Reading a nanobody's interface with ribonuclease P protein, edit by edit

The surface this nanobody covers is a patchwork of loops, short stretches of strand and the edges of helices, with charged and nonpolar side chains close together. It belongs to the protein component of ribonuclease P from Sedimentisphaera. All the structures and binding verdicts here come from computation, and none has been measured.

The target's sequence: MDRAFFRNKHRIADNQRFREIIRNGRRECTSLVNVYAAPNGLEHSRLGVSVGKRFGKAFKRNRLKRLARESFRLNQNKLLVPCDVIILFSRRLSSPKADVMKIKQYQIGRCIEKAFDEFNTEFSRGK

The starting nanobody's sequence: EVQLVESGGGLVQPGGSLRLSCAASGVTFSDNIMGWFRQAPGKGREFVATHTILRGVDRTNYADSVKGRFTISRDNAGNSVYLQMNSLRAEDTAVYYCLFIPLALRRGGYPNVYWGQGTQVTVSS

Numbering runs sequentially along each chain, without an antibody scheme. Edits always name binder residues. Each step is compared with the reference, the best design so far, which is initially the starting nanobody.

Problem: Is T50L+R55Q+Y110I+N112K predicted to harm or help the complex?

Solution: Harm it, severely. The variant has no dependable placement on the target. In the reference's CDR2, T50 hydrogen-bonds to the backbone of target G41 and R55 forms a salt bridge with target E20. Leucine lacks the hydroxyl and glutamine the charge, so both losses are suspects, but the CDR3 edits may contribute too.

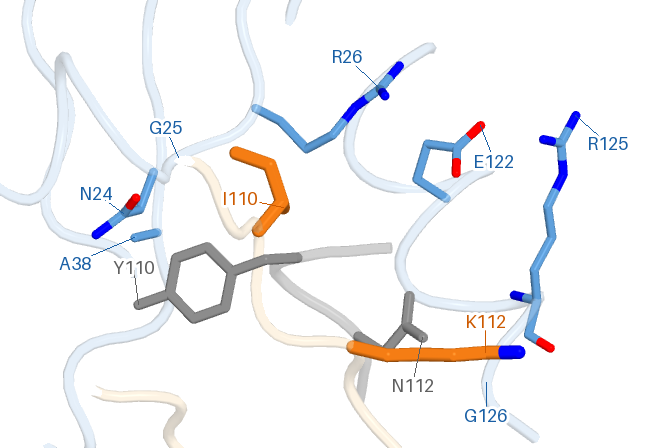
Y110I and N112K, laid onto the earlier pose near target G25, A38 and E122, with old side chains gray, new ones orange and target residues blue. Throughout, dashed lines are the polar contacts of just the one model drawn; a bond that most other predictions lack is treated as absent in the text.

Problem: Is predicted binding lost with I33L+R55Y+L103F+Y114F?

Solution: Yes, it declines steeply, and the model cannot settle on a complex. Tyrosine cannot reproduce R55's salt bridge. The edits also alter I33, in CDR1 against target G41, and Y114, in CDR3 against target G126 and K127, while L103 has no regular partner. The blame cannot be divided.

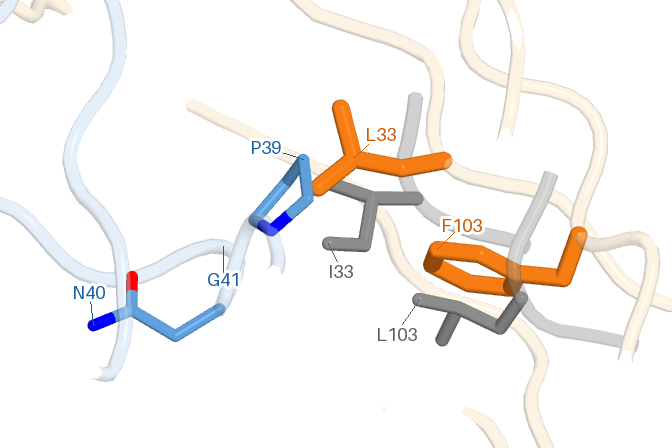
I33L and L103F, with target P39, N40 and G41.

Problem: If we introduce Y110T, should we expect the binder to improve?

Solution: No, expect no meaningful change, so the reference stays. The tyrosine in CDR3 rests on target G25 and A38. Threonine leans on neighboring R26 instead, and binder I33 picks up target P39. The aromatic ring appears dispensable here.

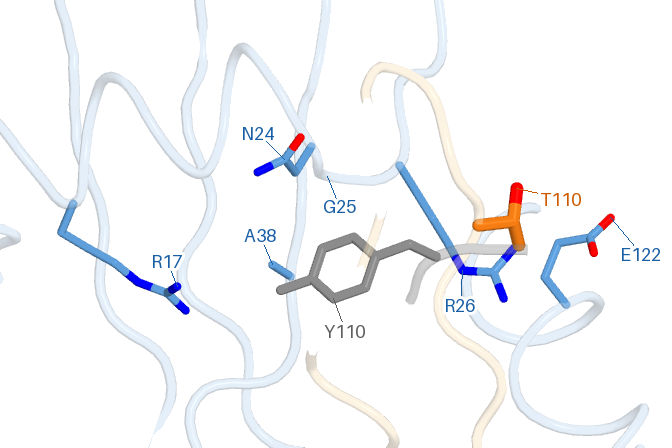
Y110T, with target G25, R26 and A38.

Problem: Is the V113N variant predicted to bind more tightly than the reference?

Solution: No, far more weakly, with no reliable binding geometry. V113, in CDR3, nestles against target V81 and F123, both hydrophobic. Asparagine brings an amide that needs hydrogen-bond partners, which those side chains cannot supply. Since this edit stands alone, we can infer that the spot favors a nonpolar residue.

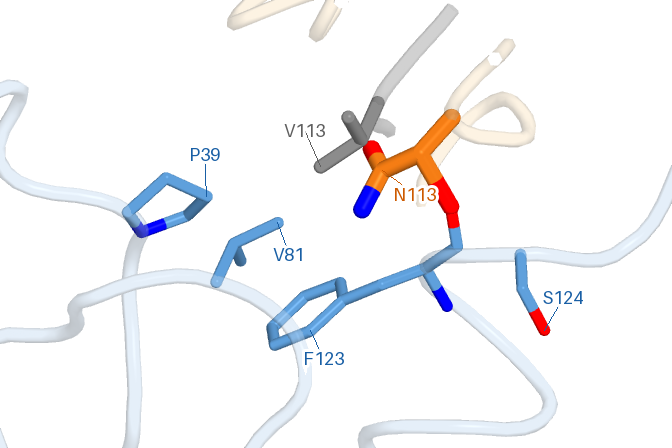
V113N, with target P39, V81 and F123.

Problem: Does T52R+I101T+R106S+P111L give the target a stronger predicted partner?

Solution: No, a much weaker one, whose position is uncertain. Binder I101 and P111 both lie against target P39. Threonine makes one of those contacts more polar, and leucine removes the ring that constrains the backbone at the other. Either could matter, as could the edits to T52 and R106, which only graze target G41 and N24 respectively.

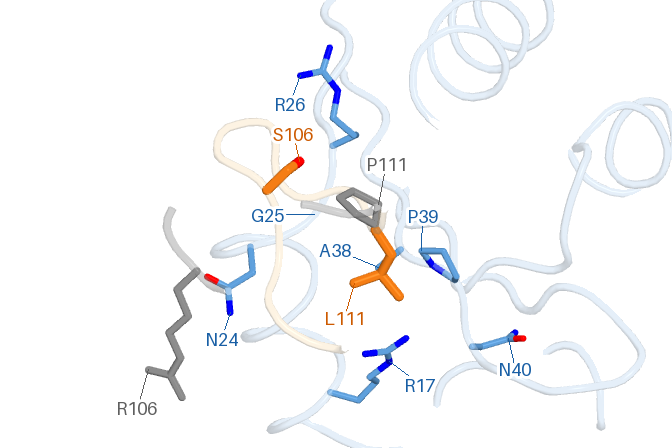
P111L and R106S, laid onto the earlier pose near target N24, A38 and P39.

Problem: True or false: F29S+Y110D+P111F+V113D changes the predicted binding.

Solution: True, it binds far less well, and no trustworthy complex emerges. V113D puts a charge where even neutral asparagine fares badly, making it the leading suspect. F29 has no lasting target contact, and the effects of replacing it, Y110 or P111 cannot be read separately.

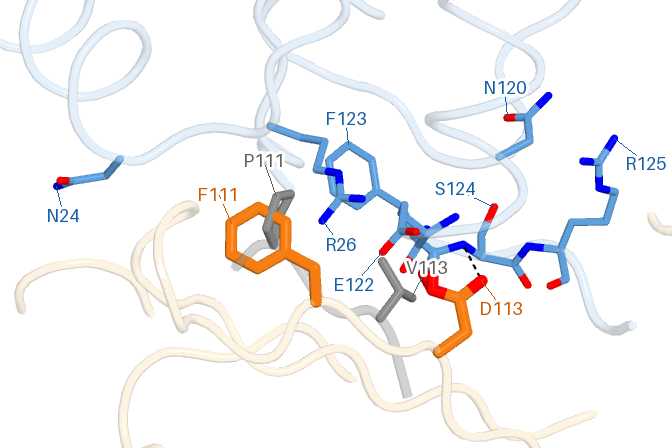
P111F and V113D, with target R26, E122 and F123.

Problem: Is I33S harmful or helpful to the modelled complex?

Solution: Helpful, by a wide margin, and it becomes the reference. Isoleucine presses on target G41, whereas serine merely brushes it. Elsewhere, binder T52 gains a hydrogen bond to the G41 backbone, R55 forms a salt bridge with target D14, N61 meets target E43, and D64 is no longer near that residue's like charge. Binder F37 loses target P82, and V113 loses target V81. The gain may come from the whole binder reseating, since serine's own contact does not explain it.

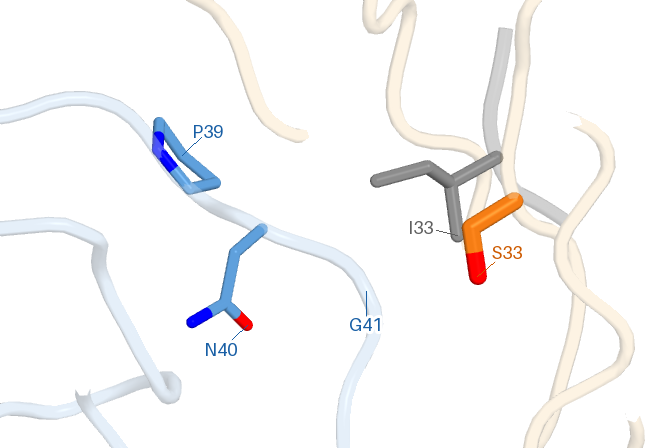
I33S, with target P39, N40 and G41.

Problem: Does R55K+Y110D+P111L+V113N cost us predicted binding?

Solution: Yes, a great deal, leaving no credible docking arrangement. In the new reference, V113 touches target P39 and F123, while P111 sits against target G25, R26 and A38. Lysine keeps R55's charge, and aspartate might suit Y110's neighbor, target R26. But V113N is already damaging alone in the starting design and may be enough to explain this.

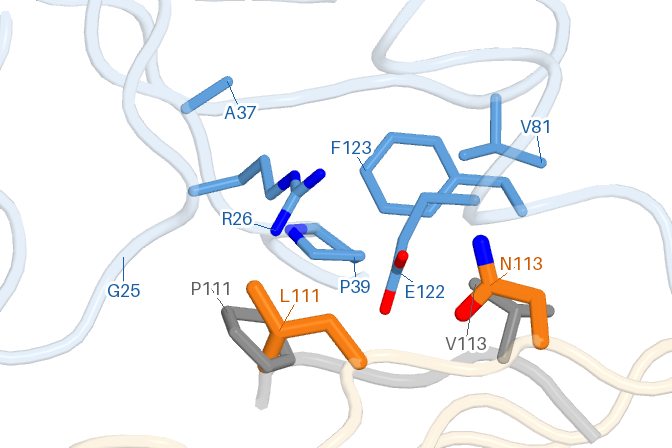
P111L and V113N, with target R26, P39 and F123.

Problem: Should we expect an improvement from S33I+Y110W+P111F+N112P?

Solution: Yes, improvement is expected, and all four edits pass into the reference. F111 keeps proline's contacts with target G25, R26 and A38 and also reaches P39 and F123, while its backbone hydrogen bond shifts from target R26 to E122. W110 and P112 touch the target only lightly, though proline may stiffen the loop.

The restored I33 covers target P39 and G41, R55 returns to target E20, and V113 lies against target V81 and F123. The broad footprint of F111 is an attractive explanation, but no variant isolates it. Notice that P111F also appears in the sixth step, with different companions and the opposite result.

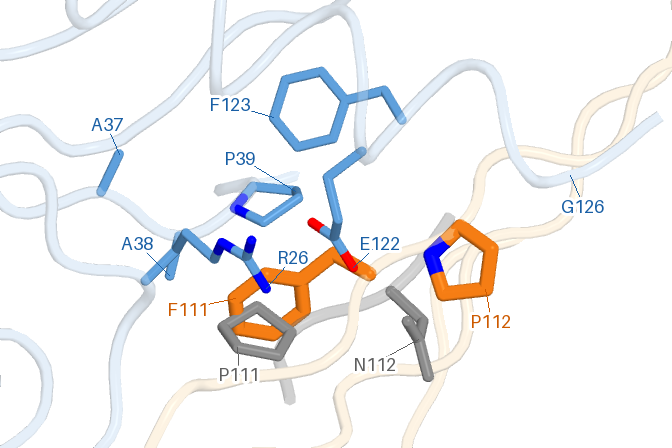
P111F and N112P, with target R26, A38, P39 and F123.

Problem: Does L99I tighten the predicted binding?

Solution: No, it is essentially unchanged, and we keep leucine. L99, at the base of CDR3, makes no consistent target contact, and isoleucine just skims target V81. A backbone hydrogen bond with target N24 passes from binder R106 to G109. A conservative swap at the margin seems to matter little.

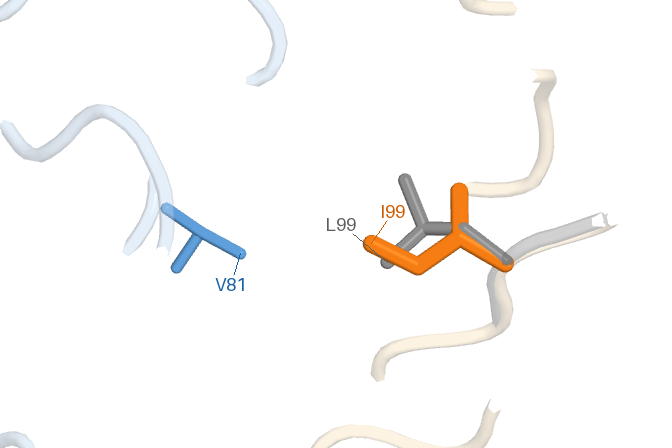
L99I, with target V81.

Problem: Is W110T+F111L+P112D+V113T predicted to make a stronger partner?

Solution: No, a far weaker one. T110 remains peripheral. L111 still reaches target R26, P39 and F123 and adds F119, but gives up G25 and A38. D112 forms a salt bridge with target R125 while sitting near the like charge of E122. T113 loses valine's contact with target V81 and its backbone hydrogen bond with F123. Poorer nonpolar coverage plausibly outweighs the new salt bridge.

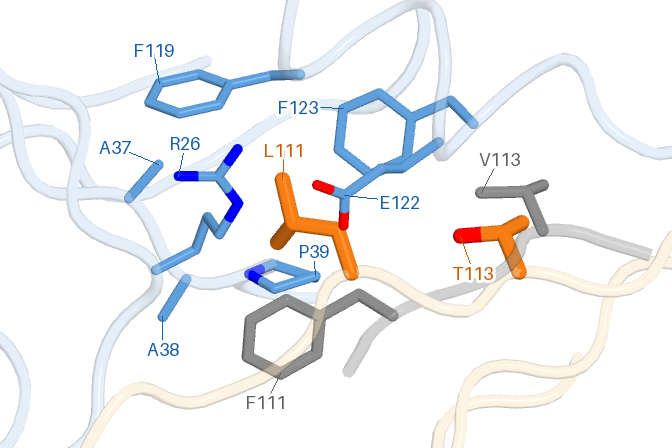
F111L and V113T, with target A38, P39, F119 and F123.

Problem: True or false: I101K+G108N+G109Q+Y114Q leaves the predicted binding as it is.

Solution: False, it binds much less well, and in a different pose. I101 rests on target P39 and V81, but K101 goes to N77 and L80. N108 meets target F5, Q109 hydrogen-bonds to target N77, and Q114 loses tyrosine's contact with target G126. A charge is probably unwelcome between proline and valine, and replacing glycines may also restrict CDR3.

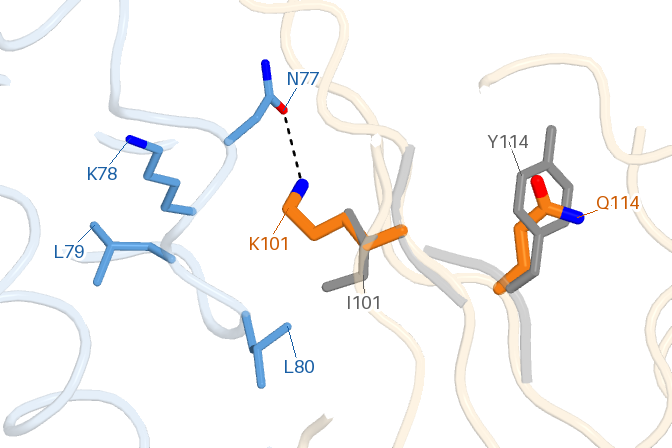
I101K and Y114Q, with the old binder laid onto the new pose near target N77 and L80.

Problem: Is I33Q predicted to help or harm the complex?

Solution: Harm it, greatly. Isoleucine's packing against target P39 and G41 gives way to glancing contact with N40 and G41, and binder R106 loses its backbone bond with target N24. Polarity alone cannot be the reason, because serine does well here in the starting design. Perhaps glutamine is too long to allow reseating and too polar to replace isoleucine, though the CDR3 also differs between those steps.

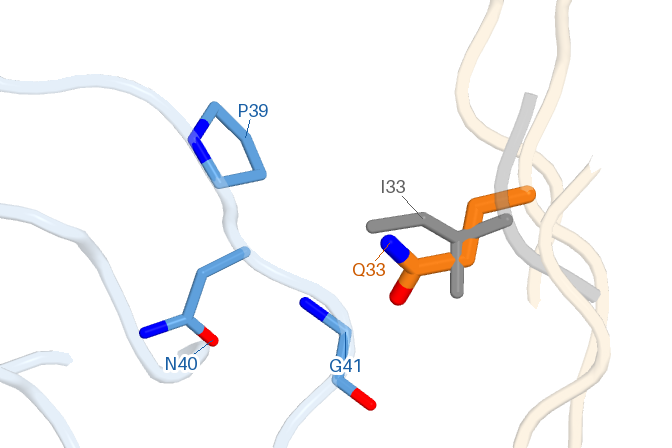
I33Q, with target P39, N40 and G41.

Problem: Is modelled binding lost with I101F+G109S+F111R+P112I?

Solution: Yes, it falls sharply. R111 hydrogen-bonds to the backbone of target N24 but abandons the surface that phenylalanine covers. F101 keeps target P39 and loses V81, S109 only brushes target N24, and I112 lies against target R125. Binder R106 and V113 also lose their backbone bonds to the target. Emptying the phenylalanine's site is a likely cause, though not a separately tested one.

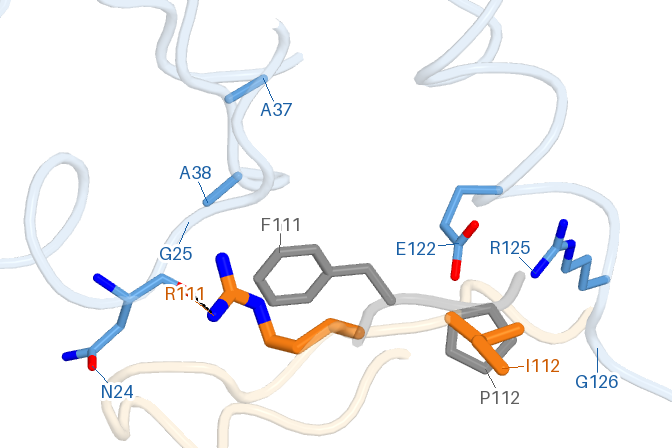
F111R and P112I, with target N24, A38 and R125.

Problem: If we introduce L54W+L99V+R106H+V113K, should we expect a better binder?

Solution: No, expect a large decline, with no convincing placement. L54 only grazes target R17 and E20, L99 makes no steady contact, and R106 bonds to target N24 through its backbone. V113K puts a long, charged chain where valine meets target V81 and F123, which makes it the likeliest culprit.

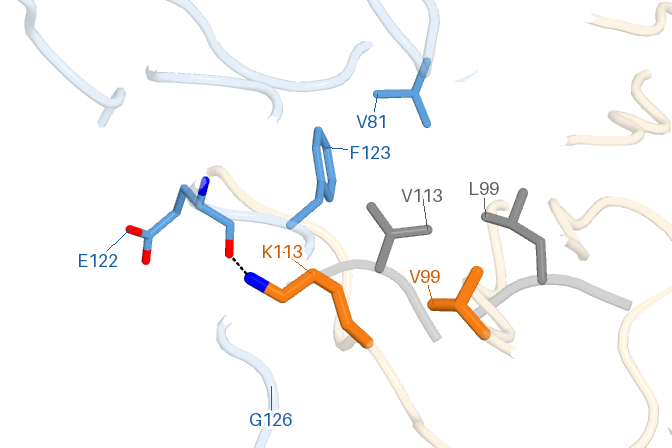
V113K and L99V, with target V81 and F123.

Problem: Is the R106H variant predicted to bind more tightly than the reference?

Solution: No, about equally, so arginine stays. The backbone bond with target N24 disappears and histidine finds no regular partner. That bond appears expendable, and R106H by itself is unlikely to explain the previous step.

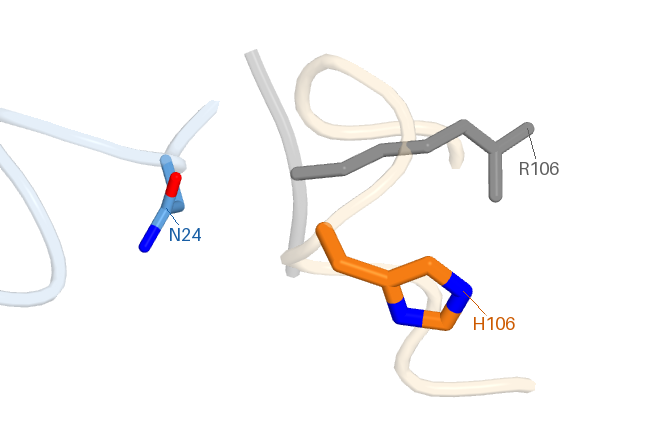
R106H, with target N24.

The best design overall comes from the ninth step. With I33 restored, it differs from the start by Y110W+P111F+N112P. It is predicted to bind far better than the start, and its modelled interface is confident.

The final sequence: EVQLVESGGGLVQPGGSLRLSCAASGVTFSDNIMGWFRQAPGKGREFVATHTILRGVDRTNYADSVKGRFTISRDNAGNSVYLQMNSLRAEDTAVYYCLFIPLALRRGGWFPVYWGQGTQVTVSS

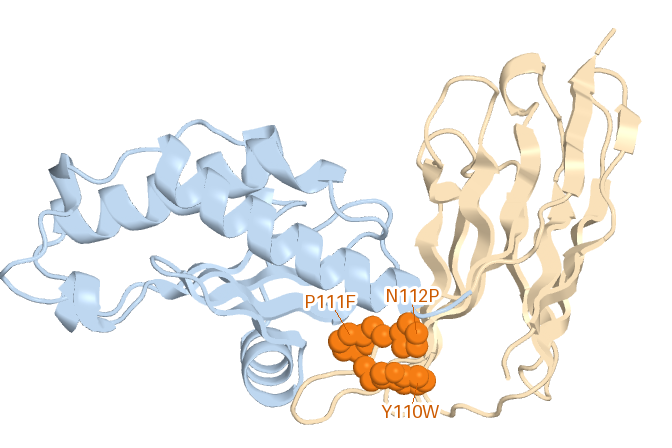
The whole final complex, with the target pale blue, the binder pale orange and side chains that differ from the start as orange spheres.

So what does this target want? The predictions favor nonpolar CDR3 side chains over target A38, P39, V81 and F123. Valine at binder position 113 has the most direct support. Isoleucine at 101 and phenylalanine at 111, alongside W110 and P112, are supported only through grouped edits. Around this core, the favored design holds the target's G41 to E43 loop with binder F47, T50, N61 and D64, and pairs R55 with target E20. Position 33 takes isoleucine or, with the original CDR3, small serine, while positions 99, 106 and 110 each tolerate the single substitution tried.

The predictions argue against glutamine at 33, polar or charged residues at 113 and, less directly, at 101 and 111. They also suggest that a new salt bridge or hydrogen bond is a poor trade for nonpolar coverage of this surface.